Student: This site mixes arginines and aspartates with aromatic and aliphatic side chains, so a binder has to accommodate both charges while covering greasy surface. How does a nanobody manage that on this DUF402 domain-containing protein from Exiguobacterium?

The target: MIKKRYADRRDWRRITQRHYVHEQVENEVFNGHVTLLQLIEVTSPLDVRYGDEIVRIADAGYVWVQQFPIDAHHAVTSMYDAAGQLVQTYIDICLRTGLEDGRVYWEDLFLDLIALPSGQVVSRCG

The starting nanobody: QVQLQESGGGLVQAGGSLRLSCTYSGQTFYINAFGWFRQAPGKERETVATINAIDGTLQYADAVKGRFTISRDNAKDTVYLEMNSLKPEDTAVYYCASIQSSPNDDEQANWGQGTQVTVSS

Here is the predicted structure of the unmutated complex.
Amino acid sequence: MIKKRYADRRDWRRITQRHYVHEQVENEVFNGHVTLLQLIEVTSPLDVRYGDEIVRIADAGYVWVQQFPIDAHHAVTSMYDAAGQLVQTYIDICLRTGLEDGRVYWEDLFLDLIALPSGQVVSRCG
Amino acid sequence: QVQLQESGGGLVQAGGSLRLSCTYSGQTFYINAFGWFRQAPGKERETVATINAIDGTLQYADAVKGRFTISRDNAKDTVYLEMNSLKPEDTAVYYCASIQSSPNDDEQANWGQGTQVTVSS
């Protein structure tokens, strides 16, 4: 099944105050959309378990930077804590990415790769 | 997808006890919590008890505090609801649910089929 998702995460009830910026970027190493979502206030932190590691990926002050390369079949979300430390890199495999009414979207194929600062790489399907 | 199957429901006299079981299988990757919920005829579904799958924190509805206990046995992939001092107002279909939150989805629930609990006076 394919699900369309939006980079601004408007449907995330956990996020009660946010700052969101979208830019189209073209330089020697990247051509596509970049979004920044600052989680100013949340109802509760979000923890995810990867084997024996527990990773907090959302809390007040966290920042998610998302990259959507043009004509690619993946999107990358780099998640930073309130101190600016990378806590997780999340890679979605997509049917397509683009703009819809000014909103950056991707069509999620439910195949994901996760890279952790410890060096652990996790793949998930479904 | 997580599949959930409840068991242990039935008919019991007021003041009695039952233990409900919820066996889970499949993809447990993004599970943040399990919960027991109940729905009486003509009423909205309500939370009974939850267990945080990350840190083990327990929460209970006021109506069941001191009488019900939620627990989890990871070796058996099972969540339990031990119900003591049962009252007729506890009569309902009880549902097990998992609560999943991922990098892509805020809180999503998966539900079992439900098991009937009937408490006679």

Tutor: Every structure and every effect on binding here is computed, not measured. Numbering runs sequentially along each chain, not by an antibody scheme. Initially, CDR1 rests on the target's V48, Y50 and R124, CDR2 meets its strand around R49, and CDR3 reaches R5, R14 and Y90.

Student: Is Y30D, in the binder's CDR1, a gain-of-affinity edit?

Tutor: No, it reduces predicted affinity. The tyrosine packs against the target's V48, whereas aspartate only grazes R124. A small charged group probably cannot cover that hydrophobic spot. The start remains the working design.

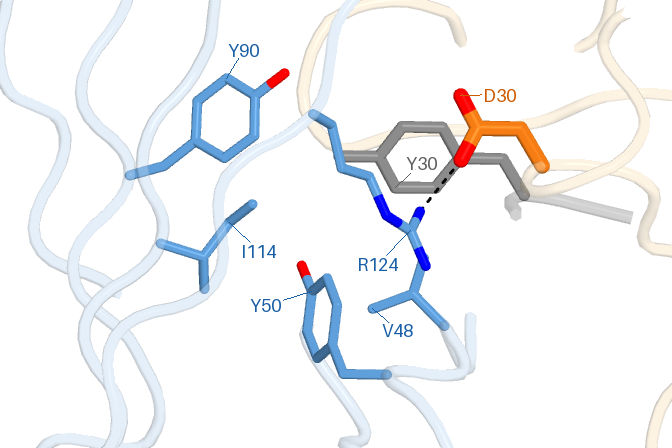
Y30D near the target's V48, Y50 and R124, with the old side chain gray, the new one orange and target residues blue. The close-ups each come from a single predicted structure, whose polar contacts are dashed; the text follows the consensus of the predictions, so the two can differ.

Student: Is binding lower or higher after N104D, in CDR3?

Tutor: Higher, as modelled, so this becomes the working design. Both residues hydrogen-bond to the target's R5 and Y90. But aspartate gives up bonds to the target's D92 and D108 and sits near their negative charges, so the contacts don't explain the gain.

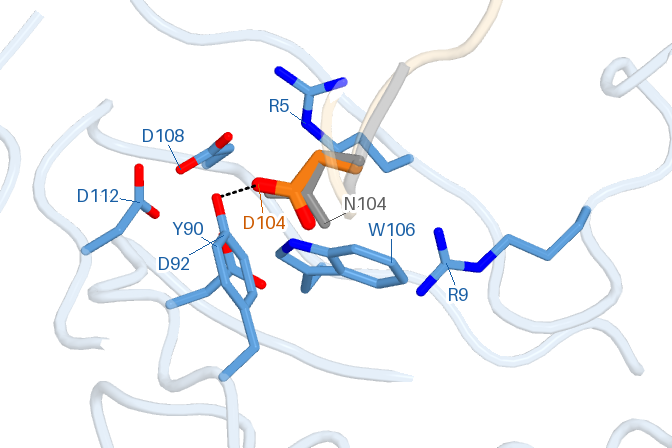
N104D among the target's R5, Y90, D92 and D108.

Student: If we swap in A53L, in CDR2, does the binder hold on any differently?

Tutor: Yes, its predicted hold weakens, and we keep alanine. Leucine packs on the target's R49, which alanine only brushes, but the binder's I54 loses its backbone bond to that arginine. The added bulk may shift the loop.

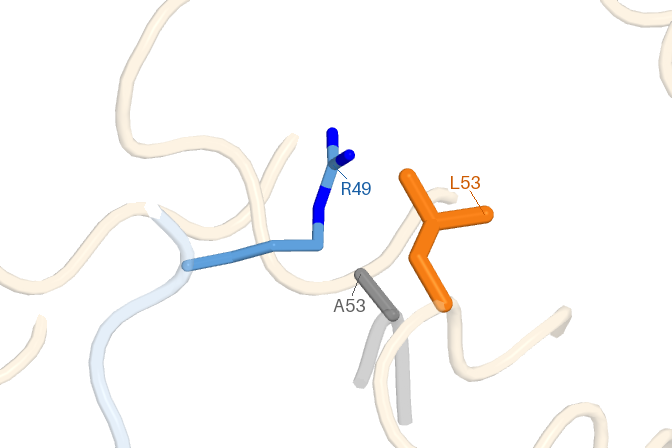
A53L beside the target's R49.

Student: Does Y30L raise affinity?

Tutor: No, predicted affinity falls sharply, so tyrosine stays. Its ring lies against the target's V48 and Y50, while leucine reaches only R124. In this pose, being hydrophobic seems insufficient without the ring's reach.

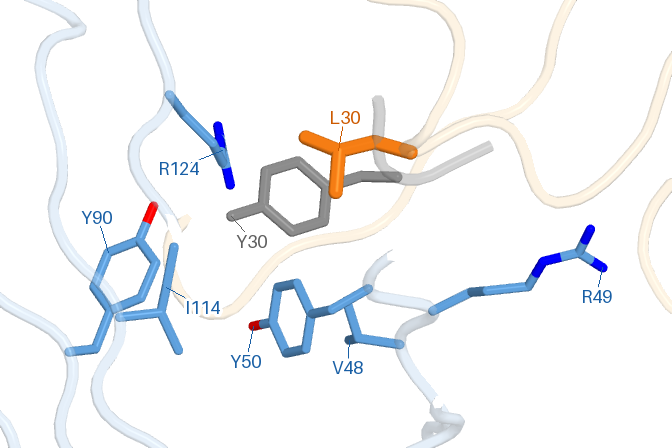
Y30L with the target's V48, Y50 and R124.

Student: Is binding lower or higher with S102K, in CDR3?

Tutor: Far lower, by prediction, and the edit is dropped. Serine lightly touches the target's W12 and L46. The lysine candidate has no reliable pose, so crowding or repulsion by nearby arginines is only a guess.

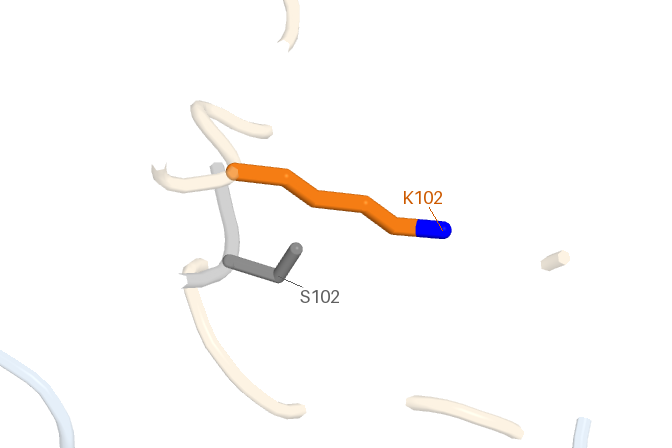
S102K, with no target residue close enough to draw.

Student: Does swapping in F29D, in CDR1, change the binder's hold?

Tutor: Not really; the prediction is about the same, and phenylalanine stays. Both residues pack on the target's R124, and aspartate adds a salt bridge. That pairing may merely offset losing the ring.

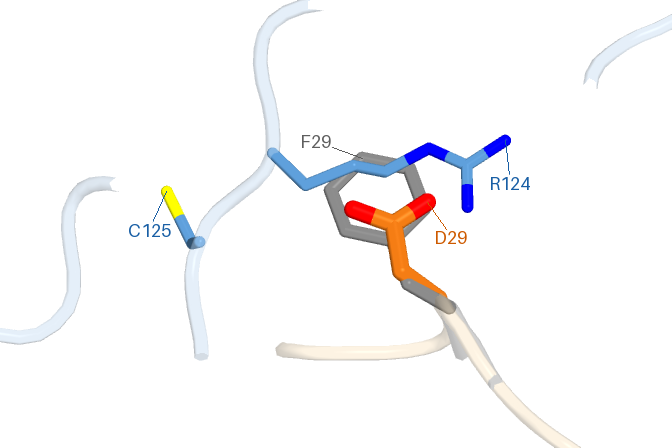
F29D beside the target's R124 and C125.

Student: Is Y30F a gain-of-affinity edit?

Tutor: No, computed affinity is essentially unchanged, so we keep tyrosine. Phenylalanine preserves the packing on the target's V48 and Y50 and also meets Y90 and R124. That suggests the ring matters here more than the hydroxyl.

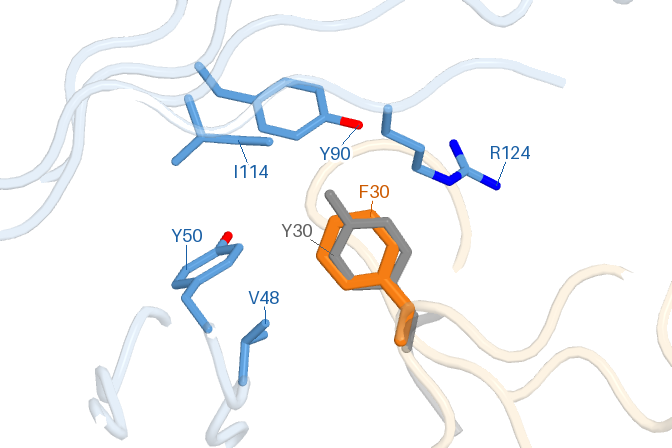
Y30F among the target's V48, Y50, Y90 and R124.

Student: Is binding lower or higher after I54A, in the binder's CDR2?

Tutor: Much lower, as modelled, so isoleucine stays. It packs against the target's own I54 and makes a backbone hydrogen bond to the target's R49. Alanine touches both but loses the bond, and its methyl probably buries too little surface.

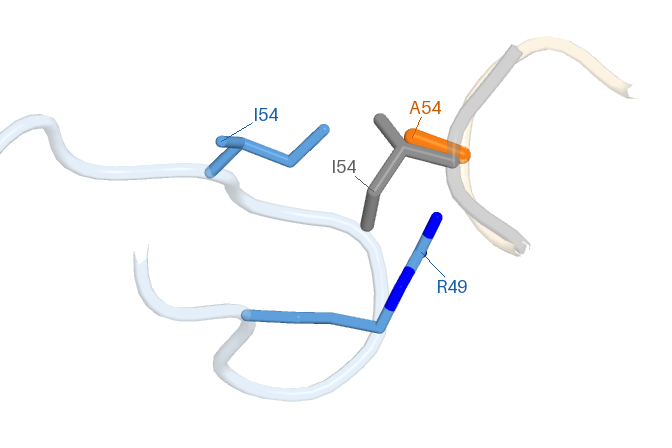
I54A by the target's R49 and I54, with the old binder laid onto the new pose.

Student: With S101P swapped into CDR3, does the binder hold on differently?

Tutor: Yes, it is predicted to hold better, and this becomes the working design. Proline keeps serine's packing on the target's L46 and trades a hydrogen bond with R14 for a backbone bond to R124. CDR1 also resettles, with the binder's F29 against the target's Y50 and G51. Proline's restricted backbone may steady CDR3 in a favorable shape.

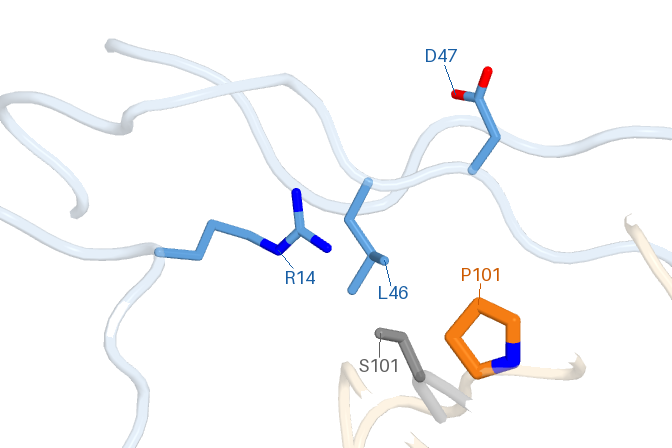
S101P near the target's R14, L46 and D47.

Student: Does D105I, in CDR3, improve affinity?

Tutor: No, it greatly reduces predicted affinity and is set aside. Aspartate only skims the target's R5 and W12. Isoleucine packs on R5, but the binder's D104 loses its backbone bond there. A branched, greasy residue may distort this turn, and it removes a negative charge near arginine.

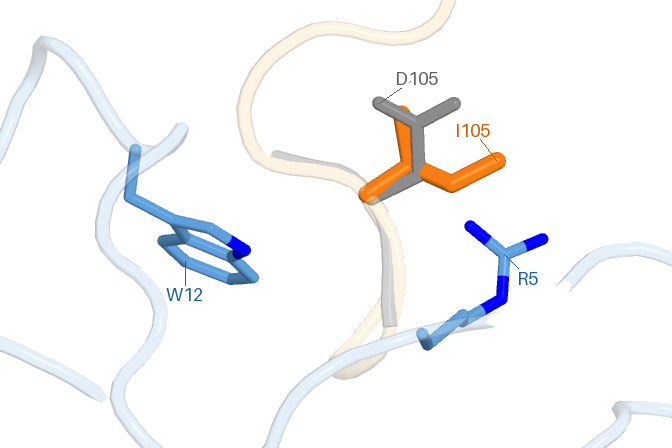
D105I beside the target's R5 and W12.

Student: Is binding lower or higher after P101N?

Tutor: Far lower, in the prediction, so proline stays. Asparagine packs on the target's L46 and V48 and bonds to the backbone of D47. However, the binder's positions 30, 100 and 101 all lose hydrogen bonds to the target's R124, which fits the idea that proline organizes the loop.

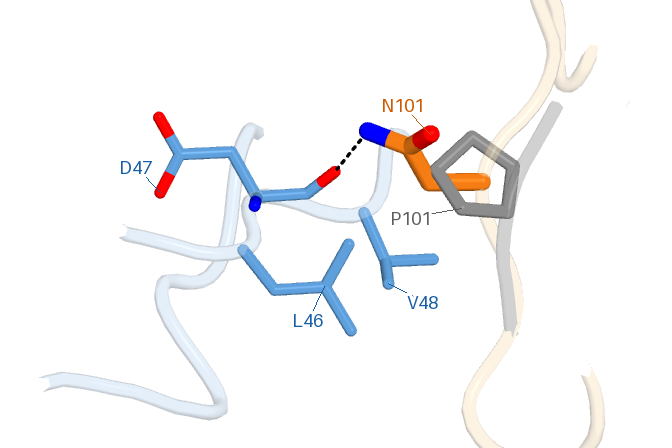
P101N by the target's L46, D47 and V48.

Student: If we swap in Y30L+A53L, does the hold change?

Tutor: Yes, the modelled hold improves, and both edits enter the working design. Leucine 30 retains packing on the target's Y50 and R124, though tyrosine's bonds to the target's backbone disappear. Position 53 still only brushes the target's R49, while the binder's Q1 and Q27 gain contacts near the target's C-terminus. Each edit alone fared worse before P101 arrived, so the pairing, the altered pose or both may be responsible.

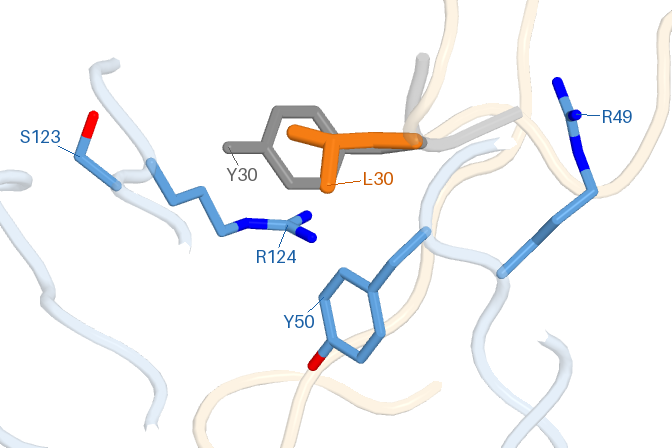
Y30L among the target's Y50, S123 and R124.

Student: Is F29P+D104E a gain in affinity?

Tutor: No, predicted affinity drops steeply, and neither edit is kept. The binder's F29 packs on the target's Y50 and V122 and pairs backbones with G51, while its D104 lies against the target's R5. Proline lacks a backbone NH and glutamate needs more room, but without a trustworthy pose we cannot assign blame.

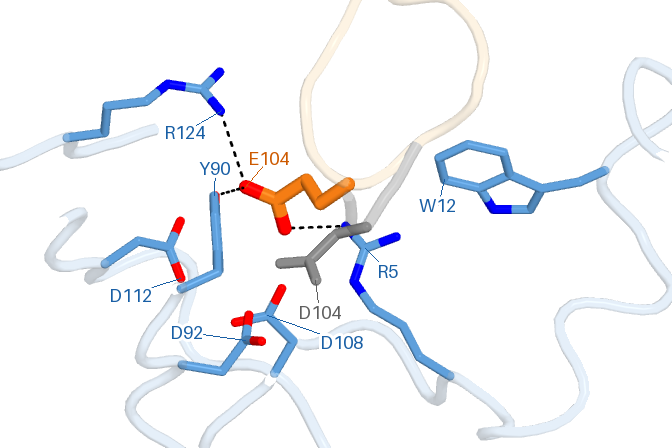
D104E near the target's R5, D92, D108 and D112.

Student: Is binding lower or higher with D105Y?

Tutor: Much lower, as computed, so aspartate stays. Tyrosine turns a glancing contact with the target's R5 into packing and a hydrogen bond, yet some contacts elsewhere disappear. As with isoleucine, losing a small acidic residue seems to cost more than direct contact repays.

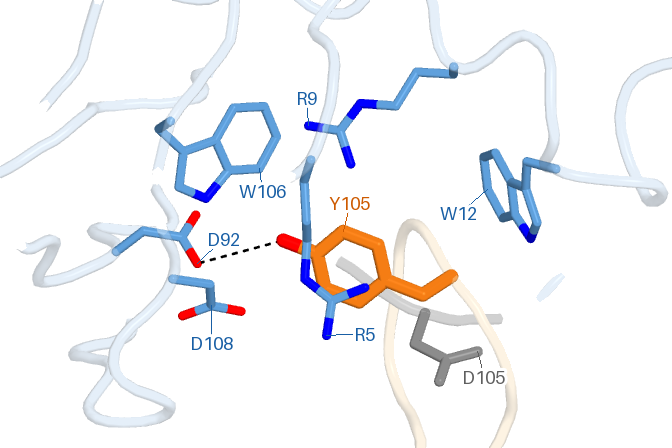
D105Y near the target's R5, R9 and W12.

Student: Does the binder hold on differently with D106L, in CDR3?

Tutor: Yes, it loses much of its predicted hold, and we keep aspartate. Leucine packs on the same target residues, W12, R14 and L46, but cannot form the salt bridge with R14. The charge is probably what this spot rewards.

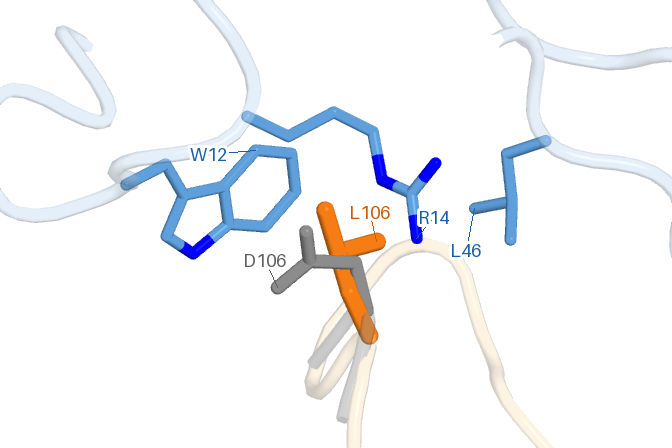
D106L against the target's W12, R14 and L46.

Student: Is the reversion D104N a gain-of-affinity edit?

Tutor: No, modelled affinity is about the same, and aspartate stays. Asparagine keeps the backbone bond to the target's R5 and replaces like-charge proximity with hydrogen bonds to R9 and D92. Aspartate's earlier advantage therefore appears to depend on the surrounding design.

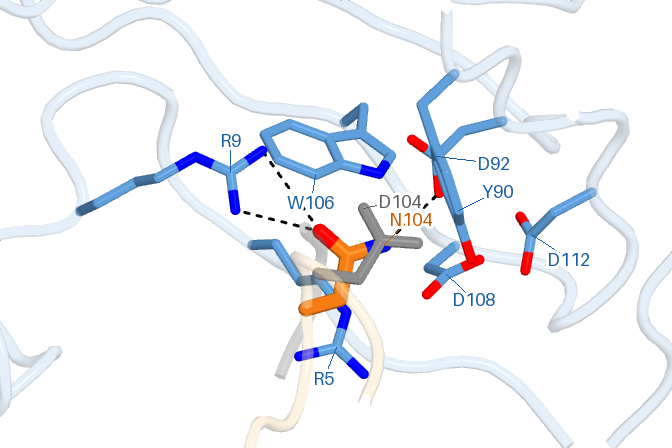
D104N among the target's R5, R9 and D92.

Student: Is binding lower or higher after L53K+Q100E?

Tutor: Far lower, by prediction, so both are dropped. The binder's L53 grazes the target's R49, and its Q100, in CDR3, makes a backbone bond to the target's R124. Lysine might repel R49, but this candidate has no dependable pose, and the two edits cannot be separated.

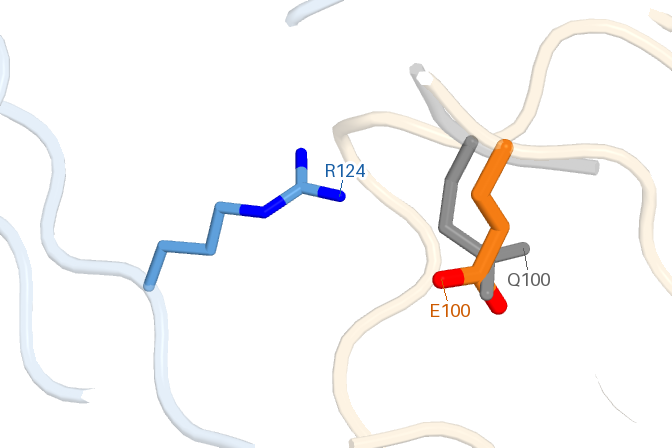
Q100E near the target's R124, with the variant laid onto the earlier design's pose.

Student: If we swap in S102N+D106R, does the hold change?

Tutor: Yes, the predicted hold weakens greatly, and the working design stands. Serine's packing on the target's Y90 dwindles to light contact with asparagine. Arginine loses aspartate's packing and its salt bridge to the target's R14, ending up near the positive R5. Charge reversal is a plausible cause, given D106L, though S102N may contribute.

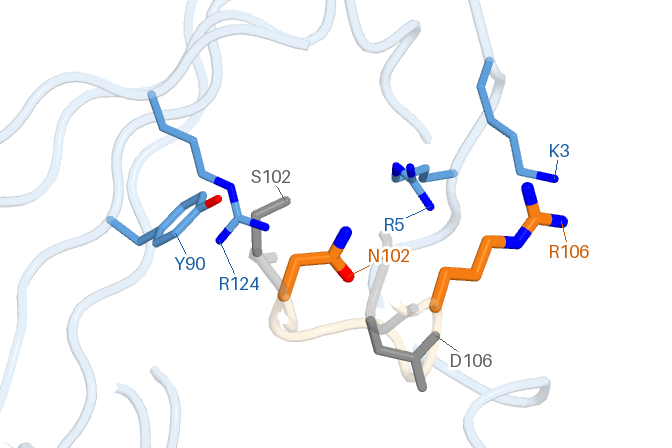
S102N+D106R near the target's R5, Y90 and R124, with the old binder laid onto the new pose.

Student: Which design comes out best overall?

Tutor: The one carrying Y30L+A53L+S101P+N104D. Its predicted binding is far better than the start's, and its interface is modelled with confidence.

Its sequence: QVQLQESGGGLVQAGGSLRLSCTYSGQTFLINAFGWFRQAPGKERETVATINLIDGTLQYADAVKGRFTISRDNAKDTVYLEMNSLKPEDTAVYYCASIQPSPDDDEQANWGQGTQVTVSS

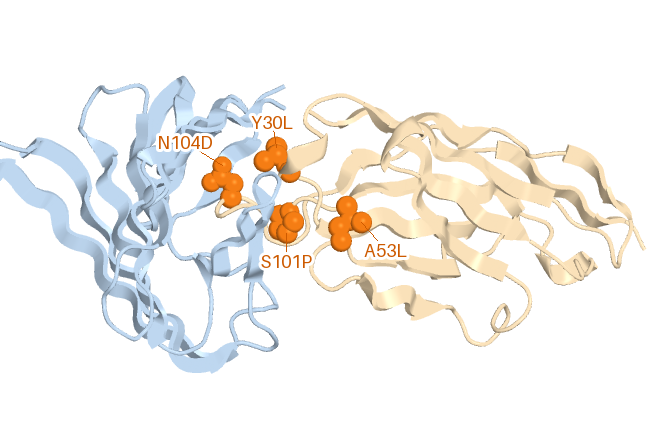
The final complex, with the target pale blue, the binder pale orange and side chains that differ from the start as orange spheres.

Student: So what does this target want from a binder?

Tutor: The predictions favor a CDR3 with proline at 101 against the target's L46, a small serine at 102, and aspartates at 105 and 106, the latter paired with the target's R14. The binder's 104 accepts aspartate or asparagine beside the target's R5. Its P103, never edited, nestles against the target's I57, W64, M79 and Y90.

In CDR2, they favor isoleucine's bulk at 54. CDR1 hydrogen-bonds to the target's R49 and G51 and covers Y50 with hydrophobic side chains. The binder's 30 prefers an aromatic ring in the early pose, with leucine favored only alongside L53 and P101.

They disfavor aspartate at the binder's 30, alanine at 54, asparagine at 101, lysine at 102, and bulky uncharged replacements at 105 or 106. Added positive charge also looks risky on this arginine-rich face.